User: The target is a plasmid stabilization system protein from the Microgenomates group; the sequence may be one domain of it.
Target sequence: MRITPSTQFDEDLENLSKKDNILLKRVIKTLSLLGENPRHPSLRLHKLIVEGVHSVSVTMKVRIIFRIRNNEAILLRIGNHDEVY
Starting nanobody, the first baseline: DVQLVESGGGLVQAGGSLRLSCAASGFTFSKAVMYWGRQAPGKGREWVSGILRKGGFTAYASSVKGRFTISRDNAKNTLYLQMNNLKPEDTALYYCVKPSKFTFDDDDDDDPGDYWGQGTQVTVSS

This is the structural model for those sequences.
């Protein structure tokens, strides 16, 4: 599955990851697994109320929100649990 | 046998540019996430940049964002780092890194088991 970040996702990530390279490494590993096997249990994939929109875990606190279309995951948001739901 | 051979380092004036290459063999390069790491004199190893297997997403340490660009050519089994606007603090031994497979059990970060190349020296004079 192709991974395509949106501008909003990039801004979210920049703001969240200032001085936190560990978060960036985890994001890369999470997206690699998402691209290979979106149903992998470690991702904790959830369908959201908005049709075609899902979330996966990066850490216990941080999730990625994305849309799936045509074997492509378009990354919409990243942030703390209560800020992206 | 994972082999990672970096090249393209050298001595450059501040504000200059260099392009690093890493020739990869001994694994299916097109199926691997790849990183660049570096080690400055007297400091520990730092993660610099990462790229997904197909190059759809890249990430950078805050100290290099906007100046460095990671890329890959899967047909040539080669990883690249374009470094622009180099600063004396970028002086380091730069490593091509194949990370270990991530399992998402408990949110712990895991660096053990990564494969690191021999490194290529980058020296930025002021």
């Amino acid at each position: 599955m192709r991974i395509t970040p949106s501008t909003q996702f990039d801004e979210d990530l920049e703001n969240l990851s200032k001085k936190d390279n560990i978060l960036l490494k985890r994001v890369i590993k999470t997206l690699s697994l998402l691209g290979e096997n979106p149903r992998h249990p470690s991702l904790r994939l959830h369908k959201l109320i908005v049709e075609g929109v899902h979330s996966v875990s990066v850490t216990m606190k941080v999730r990625i929100i994305f849309r799936i279309r045509n074997n492509e995951a378009i990354l919409l948001r990243i942030g703390n649990h209560d800020e992206v739901y | 046998d994972v082999q990672l051979v970096e090249s393209g380092g050298g001595l450059v004036q501040a504000g200059g540019s260099l392009r690093l290459s890493c020739a990869a063999s001994g694994f299916t390069f097109s199926k691997a996430v790849m990183y660049w790491g570096r080690q400055a004199p007297g400091k520990g190893r730092e993660w610099v940049s990462g790229i997904l297997r197909k190059g759809g997403f890249t990430a950078y340490a805050s100290s290099v964002k906007g100046r460095f660009t990671i890329s890959r050519d899967n047909a040539k089994n080669t990883l690249y780092l374009q470094m622009n606007n180099l600063k004396p603090e970028d002086t380091a031994l730069y490593y091509c890194v194949k990370p270990s497979k991530f399992t998402f059990d408990d949110d712990d970060d895991d660096d053990p088991g990564d494969y690191w190349g021999q490194g290529t020296q980058v020296t930025v004079s002021s």
All structures and outcomes discussed here are computational predictions, not laboratory measurements: each edit's effect on binding is judged from a predicted structure of the complex and the scores of its interface. Residues are numbered straight along each chain. Trial 1 is Val33Asn + Phe57Tyr. What do the old side chains touch, and how does the pair fare?

Advisor: Val33, in the binder's CDR1, only grazes the target's Ile28 and Ser32. Phe57, in CDR2, lies against the target's Pro5, Phe9, Val27, Ile28 and Leu31, a largely oily patch. The pair ranks worse, so the baseline stays as it was. No reliable placement emerges, so new contacts can't be read. Perhaps Tyr57's polar hydroxyl suits that patch poorly, though the two edits aren't separated.

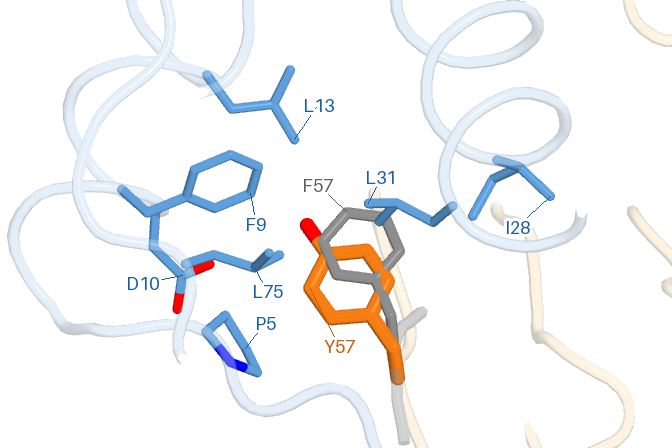
Close-up of Phe57Tyr, with the old side chain gray, the new one orange and target residues, including Pro5, Phe9, Ile28 and Leu31, blue. In every panel, a dashed line is a polar contact in that particular model; the text counts only contacts that most of the models share.

User: Trial 2 puts other side chains at the same positions: Val33Phe + Phe57Leu. Does it help?

Advisor: The old contacts are those of trial 1: a light touch from Val33, a broad one from Phe57. This pair is predicted to diminish binding, and the baseline holds. Again the model gives no trustworthy pose. Leu57 is still oily but smaller than phenylalanine and has no ring, so it may cover the patch less well. Phe33 could also share the blame.

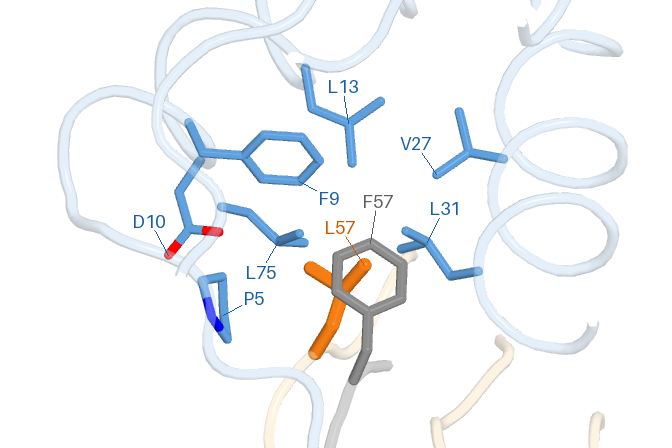
Close-up of Phe57Leu, with the target's Pro5, Phe9, Leu13, Val27, Leu31 and others drawn.

User: Trial 3 is Gly50Met + Phe104Ser. What is at stake there?

Advisor: Gly50, in CDR2, brushes the target's Ile28. Phe104, in CDR3, rests against the target's Ser42. Together the edits are expected to hurt, and neither is kept. The binder's position becomes uncertain, which leaves no contacts to compare. One plausible cause is that serine gives up most of the surface phenylalanine offered, but Met50 can't be ruled out.

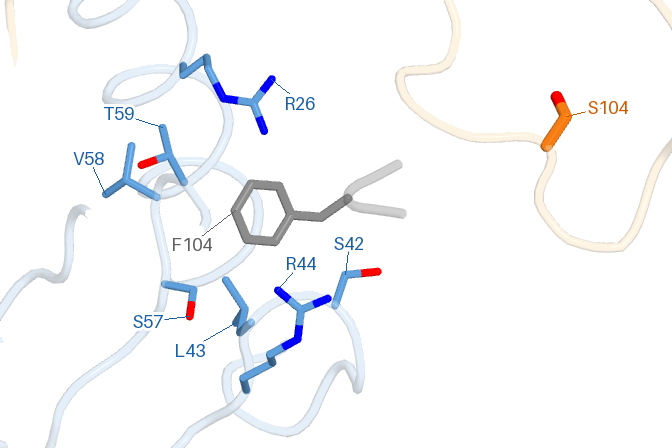
Close-up of Phe104Ser, the variant laid onto the earlier design's pose, with the target's Arg26, Ser42, Leu43 and others drawn.

User: Trial 4 is Phe57Leu + Phe104Ile, again on the starting design. What comes of it?

Advisor: Phe57 covers the oily patch from Pro5 to Leu31, and Phe104 sits by Ser42. Swapping both rings for branched aliphatic side chains ranks worse than the baseline, which is unchanged. The prediction doesn't settle on a dependable arrangement. Both edits remove aromatic surface, a likely common cause, but how the harm divides between them is unknown.

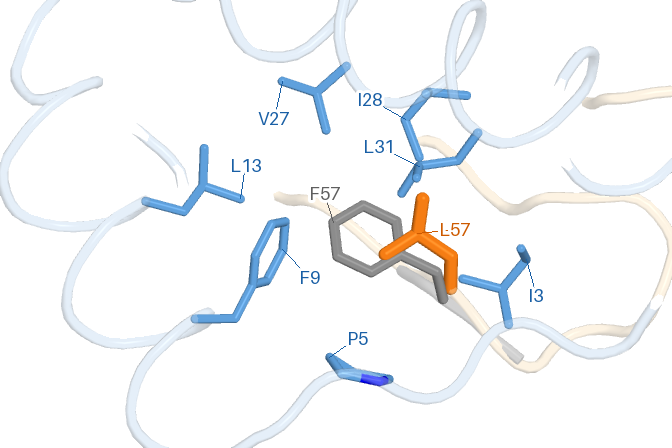
Close-up of Phe57Leu, the variant laid onto the earlier design's pose, with the target's Ile3, Pro5, Phe9, Val27, Ile28, Leu31 and others drawn.

User: Trial 5 stays within CDR3: Ser100Gly + Asp105Asn. Do these positions matter?

Advisor: Ser100 makes only a light contact with the target's Lys29, and Asp105 has no lasting contact at all. The outcome is about level with the baseline, so neither edit is carried forward. Gly100 still grazes Lys29, while Asn105 now lightly meets Arg26. With so little contact to lose, a flat result is unsurprising.

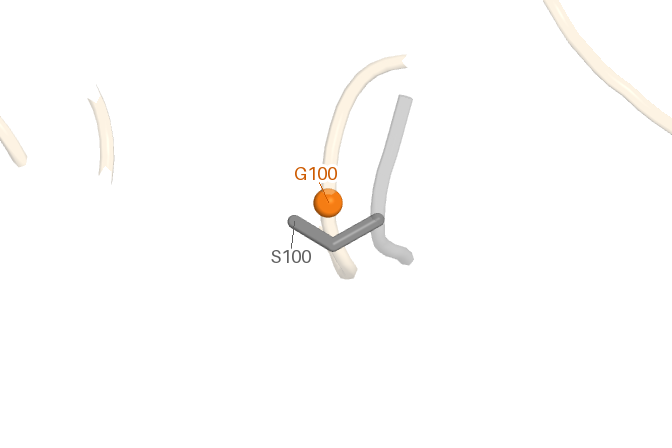
Close-up of Ser100Gly, where no target residue is close enough to be drawn.

User: Trial 6 goes large with Gly56Trp + Phe102Trp. What were the old residues doing, and what follows?

Advisor: Gly56, in CDR2, skims the target's Ile3. Phe102, in CDR3, lies against Lys29. The double tryptophan edit is predicted to weaken binding, and the baseline remains. No convincing pose comes with it. Tryptophan is far bulkier than glycine, so crowding at position 56 is a reasonable suspicion, but Trp102 may contribute.

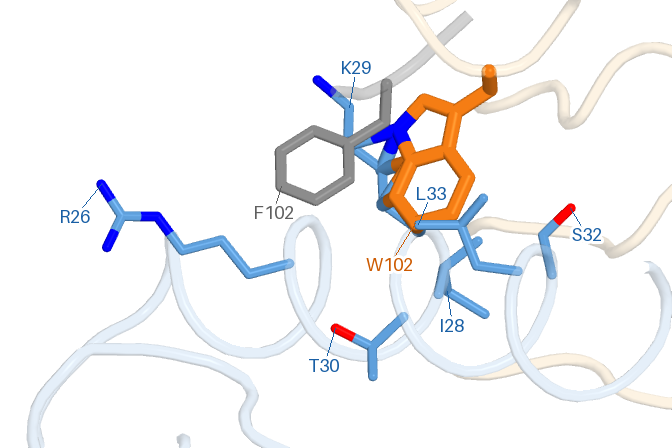
Close-up of Phe102Trp, with the target's Arg26, Ile28, Lys29, Ser32, Leu33 and others drawn.

User: Trial 7 is Phe57Met + Asp107Glu. Can methionine stand in for the ring?

Advisor: Phe57 still holds the oily patch in the baseline, and Asp107, in CDR3, just reaches the target's Arg26 and Met60. The pair ranks worse and is dropped. Its modelled placement is too unsure to interpret. Met57 is oily but lacks the aromatic ring, and Glu107 keeps the negative charge, so position 57 is the likelier source of the loss. That remains an inference.

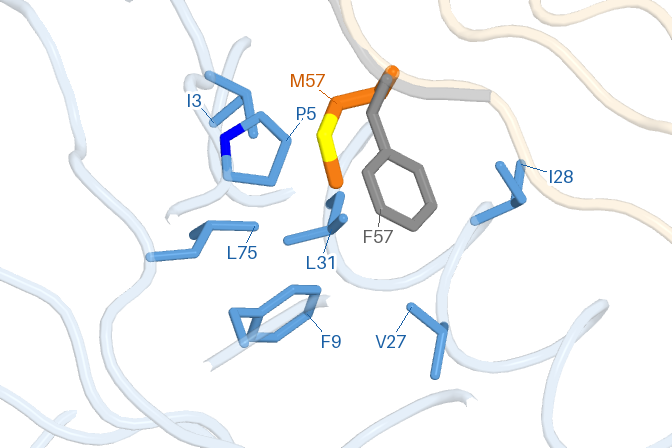
Close-up of Phe57Met, the variant laid onto the earlier design's pose, with the target's Ile3, Pro5, Phe9, Val27, Ile28, Leu31 and Leu75 drawn.

User: Trial 8 removes two acids: Asp107Thr + Asp109Thr. Does the lost charge matter near those basic residues?

Advisor: Asp107 has its slight contact with Arg26 and Met60, and Asp109 lightly touches the target's Ile22, Lys25 and Arg26. Predicted binding hardly moves, and the baseline stays. Neither threonine keeps a steady contact, though the backbone of the binder's Asp105 gains a hydrogen bond to Arg26. The acids' contacts were light, which may be why losing them costs little.

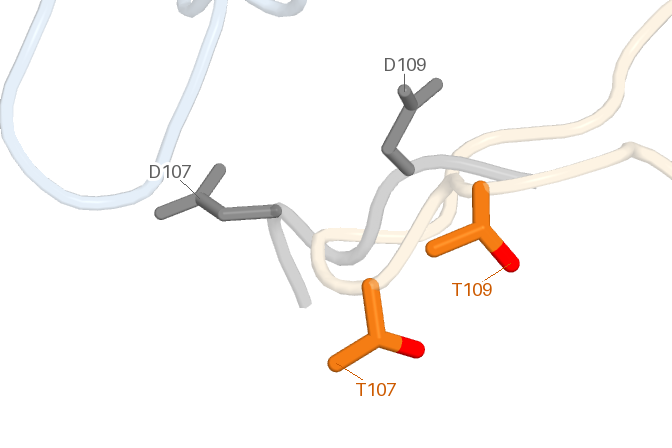
Close-up of Asp107Thr and Asp109Thr, the old binder laid onto the new pose, where no target residue is close enough to be drawn.

User: Trial 9 is Tyr35Asp + Phe102Leu. What do those aromatics contribute?

Advisor: Tyr35, in CDR1, rests on the target's Ile28, and Phe102 on Lys29. Replacing both is expected to hurt, so the starting design is still the baseline. The variant has no well-defined pose. A small charged aspartate is a poor match for oily Ile28, which may explain the drop, although Leu102 arrives with it.

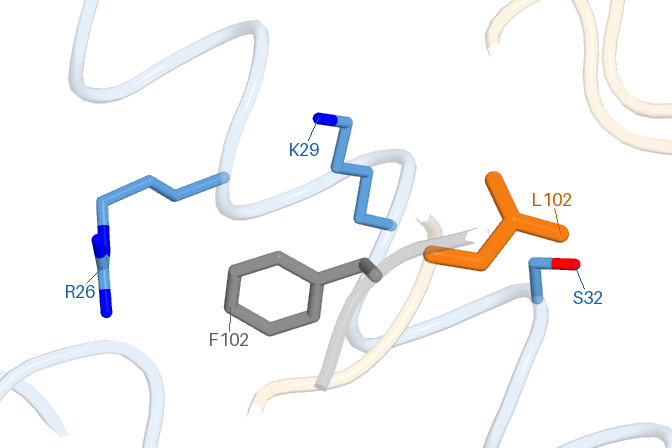
Close-up of Phe102Leu, the variant laid onto the earlier design's pose, with the target's Arg26, Lys29 and Ser32 drawn.

User: Trial 10 is Arg53Gln + Thr103Ser. Isn't there a salt bridge involved?

Advisor: Yes. Arg53, in CDR2, lies against the target's Glu36 and forms a salt bridge with it. Thr103, in CDR3, has no steady contact. The pair is predicted to boost binding by a large margin, and both edits carry forward into a new baseline. Gln53 hydrogen-bonds to Ser32 and Glu36 and rests against Ser32, while the binder's Ala59 now meets Leu24. Ser103 still touches nothing steadily. An uncharged polar side chain may serve this spot better, but the contacts don't fully explain so big a gain, and the edits aren't separated.

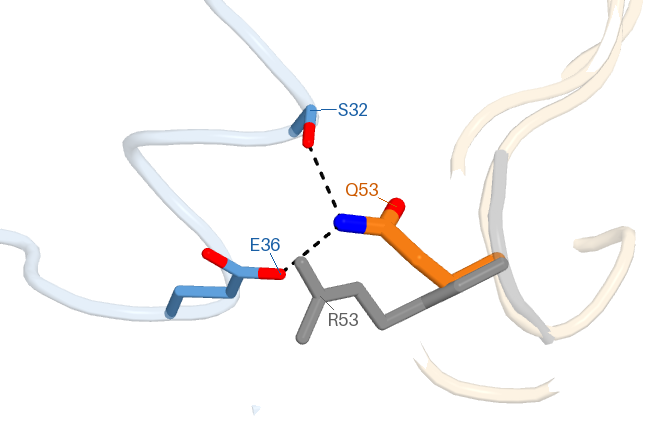
Close-up of Arg53Gln, with the target's Ser32 and Glu36 drawn.

User: On that new baseline, trial 11 is Tyr35Trp + Gly50Met. Is there room for more bulk?

Advisor: Tyr35 now lies against both Lys25 and Ile28 of the target, and Gly50 brushes Ile28. The pair ranks far worse, leaving the baseline with Gln53 and Ser103 in place. The model can't place this variant with confidence. Both new side chains are larger than the old ones, so crowding around Ile28 is a fair guess, with no way to assign it to one edit.

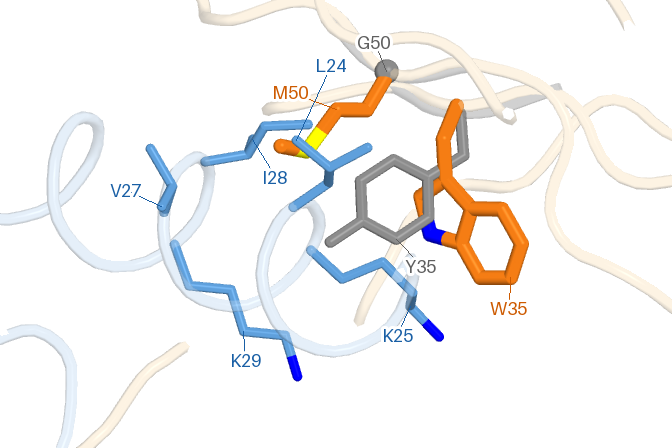
Close-up of Tyr35Trp and Gly50Met, the variant laid onto the earlier design's pose, with the target's Leu24, Lys25, Val27, Ile28 and Lys29 drawn.

User: Trial 12 repeats Val33Asn + Phe57Tyr, now on the new baseline. Does the changed background alter the answer?

Advisor: Here Val33 rests more firmly on Ile28, and Phe57 covers Phe9, Leu13, Val27, Ile28 and Leu31. The result is a large predicted loss, and the baseline stands. This time the pose is readable. Asn33 keeps Ile28 and adds a hydrogen bond to Ser32; Tyr57 meets Pro5 but no longer Leu13 or Val27. Elsewhere, Tyr35 loses Ile28 and Gln53 its packing against Ser32, despite a new salt bridge from the binder's Asp114 to Lys25. Tyrosine's polar hydroxyl beside oily residues is again a possible reason.

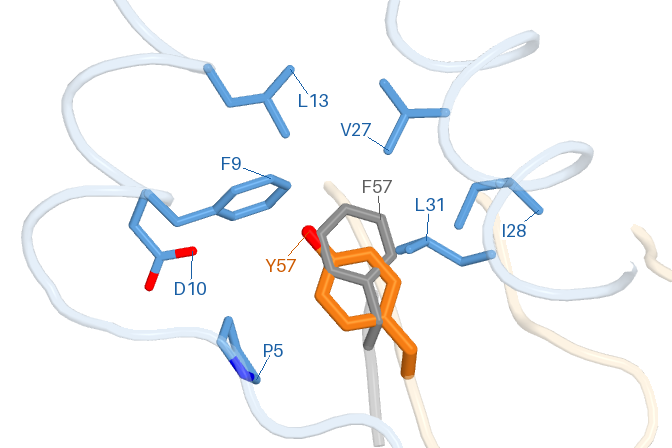
Close-up of Phe57Tyr on the new baseline, with the target's Pro5, Phe9, Leu13, Val27, Ile28, Leu31 and others drawn.

User: Trial 13 is Leu52Ser + Phe104Leu. What does Leu52 hold, and how does the pair do?

Advisor: Leu52, in CDR2, lies against the target's Ile3, Ile28, Leu31 and Ser32. Phe104 now touches Leu33 as well as Ser42. The two edits together rank far worse, and neither is kept. No firm pose survives to show new contacts. Small, polar Ser52 would offer little to the oily residues there, a likely contributor, though Leu104 may add to the damage.

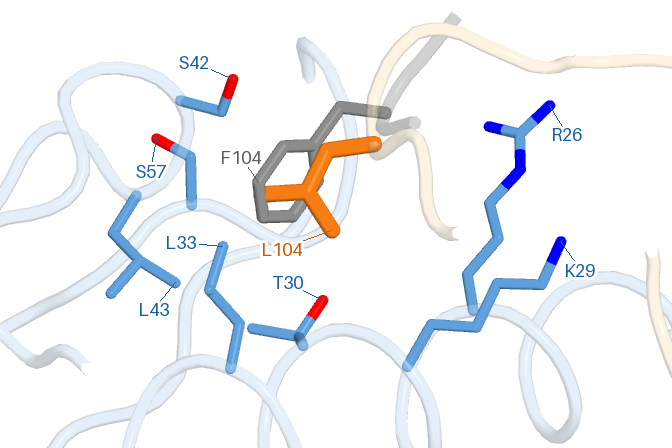
Close-up of Phe104Leu, with the target's Arg26, Lys29, Leu33, Ser42 and others drawn.

User: Trial 14 is Phe102Met + Asp109Ile. Does this one cost a salt bridge?

Advisor: It does: in the current baseline Asp109 pairs with the target's Lys25, while Phe102 rests on Lys29. Even so, the variant comes out roughly even, and the baseline is kept. Met102 still lies against Lys29, and the backbone at Ile109 hydrogen-bonds to Lys25. Gln53 loses its packing on Ser32. Keeping some contact with both lysines may offset the missing charge.

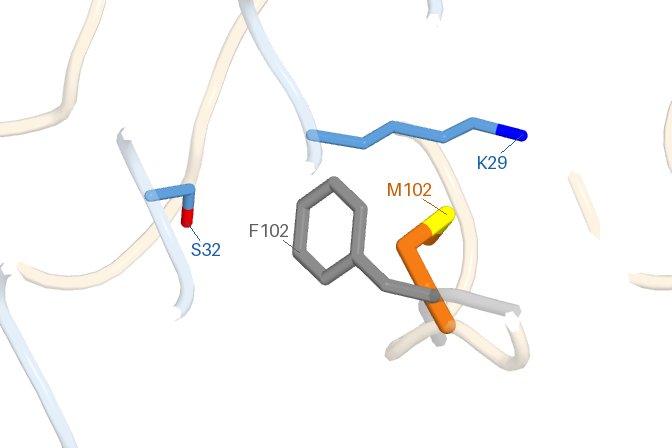
Close-up of Phe102Met, with the target's Lys29 and Ser32 drawn.

User: Trial 15 is Val33Asn + Lys101Ser, so Asn33 appears without Tyr57. What happens?

Advisor: Val33 sits against Ile28, and Lys101, in CDR3, has no steady contact. There is no clear change in rank, so neither edit is carried forward. Asn33 touches Ile28 and Ser32 and hydrogen-bonds to Ser32; Ser101 grazes Lys29. Tyr35 gains a hydrogen bond to Lys25, but Tyr35 and the binder's Trp47 both lose Ile28. Gains and losses may cancel. Asn33 is tolerated here, which shifts suspicion for trial 12 toward Tyr57.

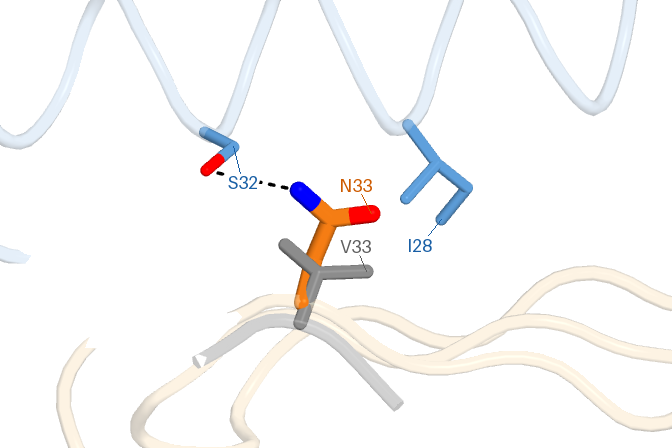
Close-up of Val33Asn, with the target's Ile28 and Ser32 drawn.

User: Trial 16 is Leu52Phe + Asp109Pro. Could a bigger oily side chain do more at 52?

Advisor: Leu52 has its four neighbors, Ile3, Ile28, Leu31 and Ser32, and Asp109 its salt bridge with Lys25. The pair is predicted to diminish binding greatly, and the baseline doesn't change. Phe52 reaches the same four residues, but Pro109 has no steady contact. Phe57 also loses Phe9 and Leu13. The larger ring at 52 may push its neighbors out of place, but Pro109 could be equally at fault.

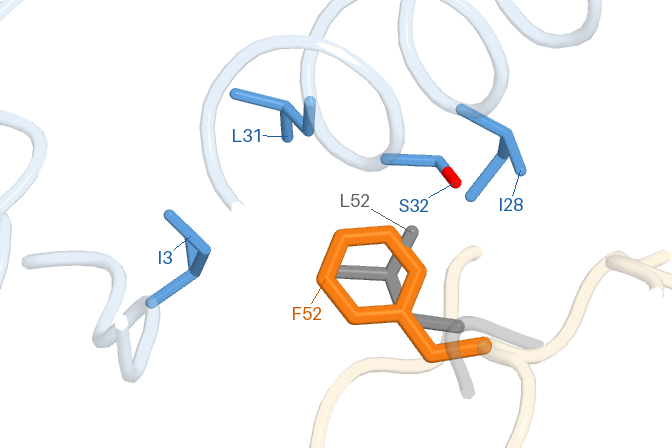
Close-up of Leu52Phe, with the target's Ile3, Ile28, Leu31 and Ser32 drawn.

User: Trial 17 is Val33Asn + Pro99Gly. What does Pro99 do, and how does the pair rank?

Advisor: Pro99, in CDR3, makes no steady contact, and Val33 rests on Ile28 as before. The pair ranks far better, so Asn33 and Gly99 join the baseline. Asn33 keeps Ile28 and hydrogen-bonds to Ser32, while Gly99 touches nothing steadily. Phe57 gains Ile3, and the backbone of Trp47 hydrogen-bonds to Asn21. Since Asn33 made that same bond to Ser32 in trial 15 without a gain, Gly99 or the combination may matter. Glycine is more flexible than proline and might let CDR3 settle, but the contacts don't prove it.

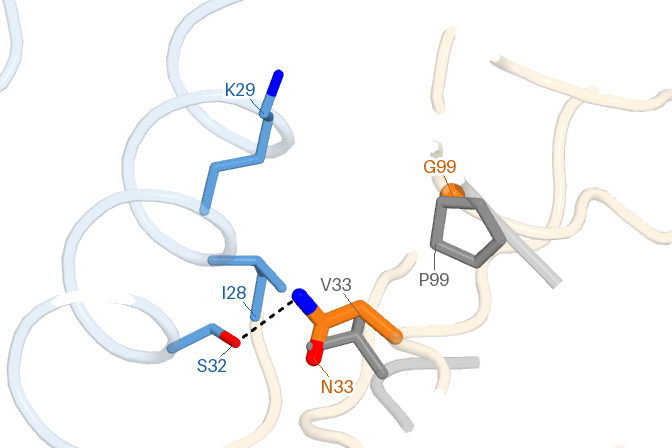
Close-up of Val33Asn and Pro99Gly, with the target's Ile28, Lys29 and Ser32 drawn.

User: Which design is best overall, and what sets it apart?

Advisor: The baseline after trial 17 is the best. It combines Val33Asn, Arg53Gln, Pro99Gly and Thr103Ser, and ranks far better than the start, with a confidently predicted interface. Whether it binds in reality is unknown.
Final design: DVQLVESGGGLVQAGGSLRLSCAASGFTFSKANMYWGRQAPGKGREWVSGILQKGGFTAYASSVKGRFTISRDNAKNTLYLQMNNLKPEDTALYYCVKGSKFSFDDDDDDDPGDYWGQGTQVTVSS

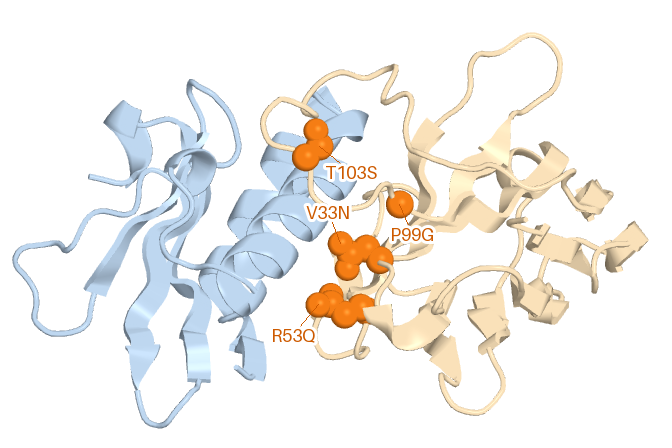
The whole final complex, target pale blue and binder pale orange, with the side chains that differ from the start as orange spheres.

User: So what does this target want from a binder?

Advisor: The predictions favor an oily, aromatic center. Phe57 sits among the target's Ile3, Pro5, Phe9, Val27, Ile28, Leu31 and Leu75, and every trial replacing it with Tyr, Leu or Met ranks worse, though always alongside another edit. Beside it, Leu52 covers Ile28, Leu31 and Ser32; the pairs containing Ser52 or Phe52 both fall far behind, so a mid-sized oily side chain looks safest.

Around Ser32, uncharged polar side chains look favorable: Gln53 and Asn33 both hydrogen-bond to it in the final model. Their gains came in pairs, and Asn33 showed none beside Ser101. Tyr35 suits Lys25 and Ile28 better than Asp or Trp appear to, and small Gly50 and Gly56 are best left alone, since the pairs that enlarged them lost ground.

In CDR3, Phe104 is worth keeping, as pairs with Ser, Ile or Leu there all rank worse. Position 102 is less strict: Met held level, while Trp and Leu appeared in losing pairs. Acids at 111 and 114 face the target's Lys25, with 111 also reaching Lys29. They were never edited, so their value is inferred from charge alone. Asp107 and Asp109 look more replaceable, since threonine at both cost little, but proline at 109 is a risk.

The main things to avoid, then, are polar groups or lost aromatic surface at 57, extra bulk near Ile28, and treating any paired edit as proof about one residue.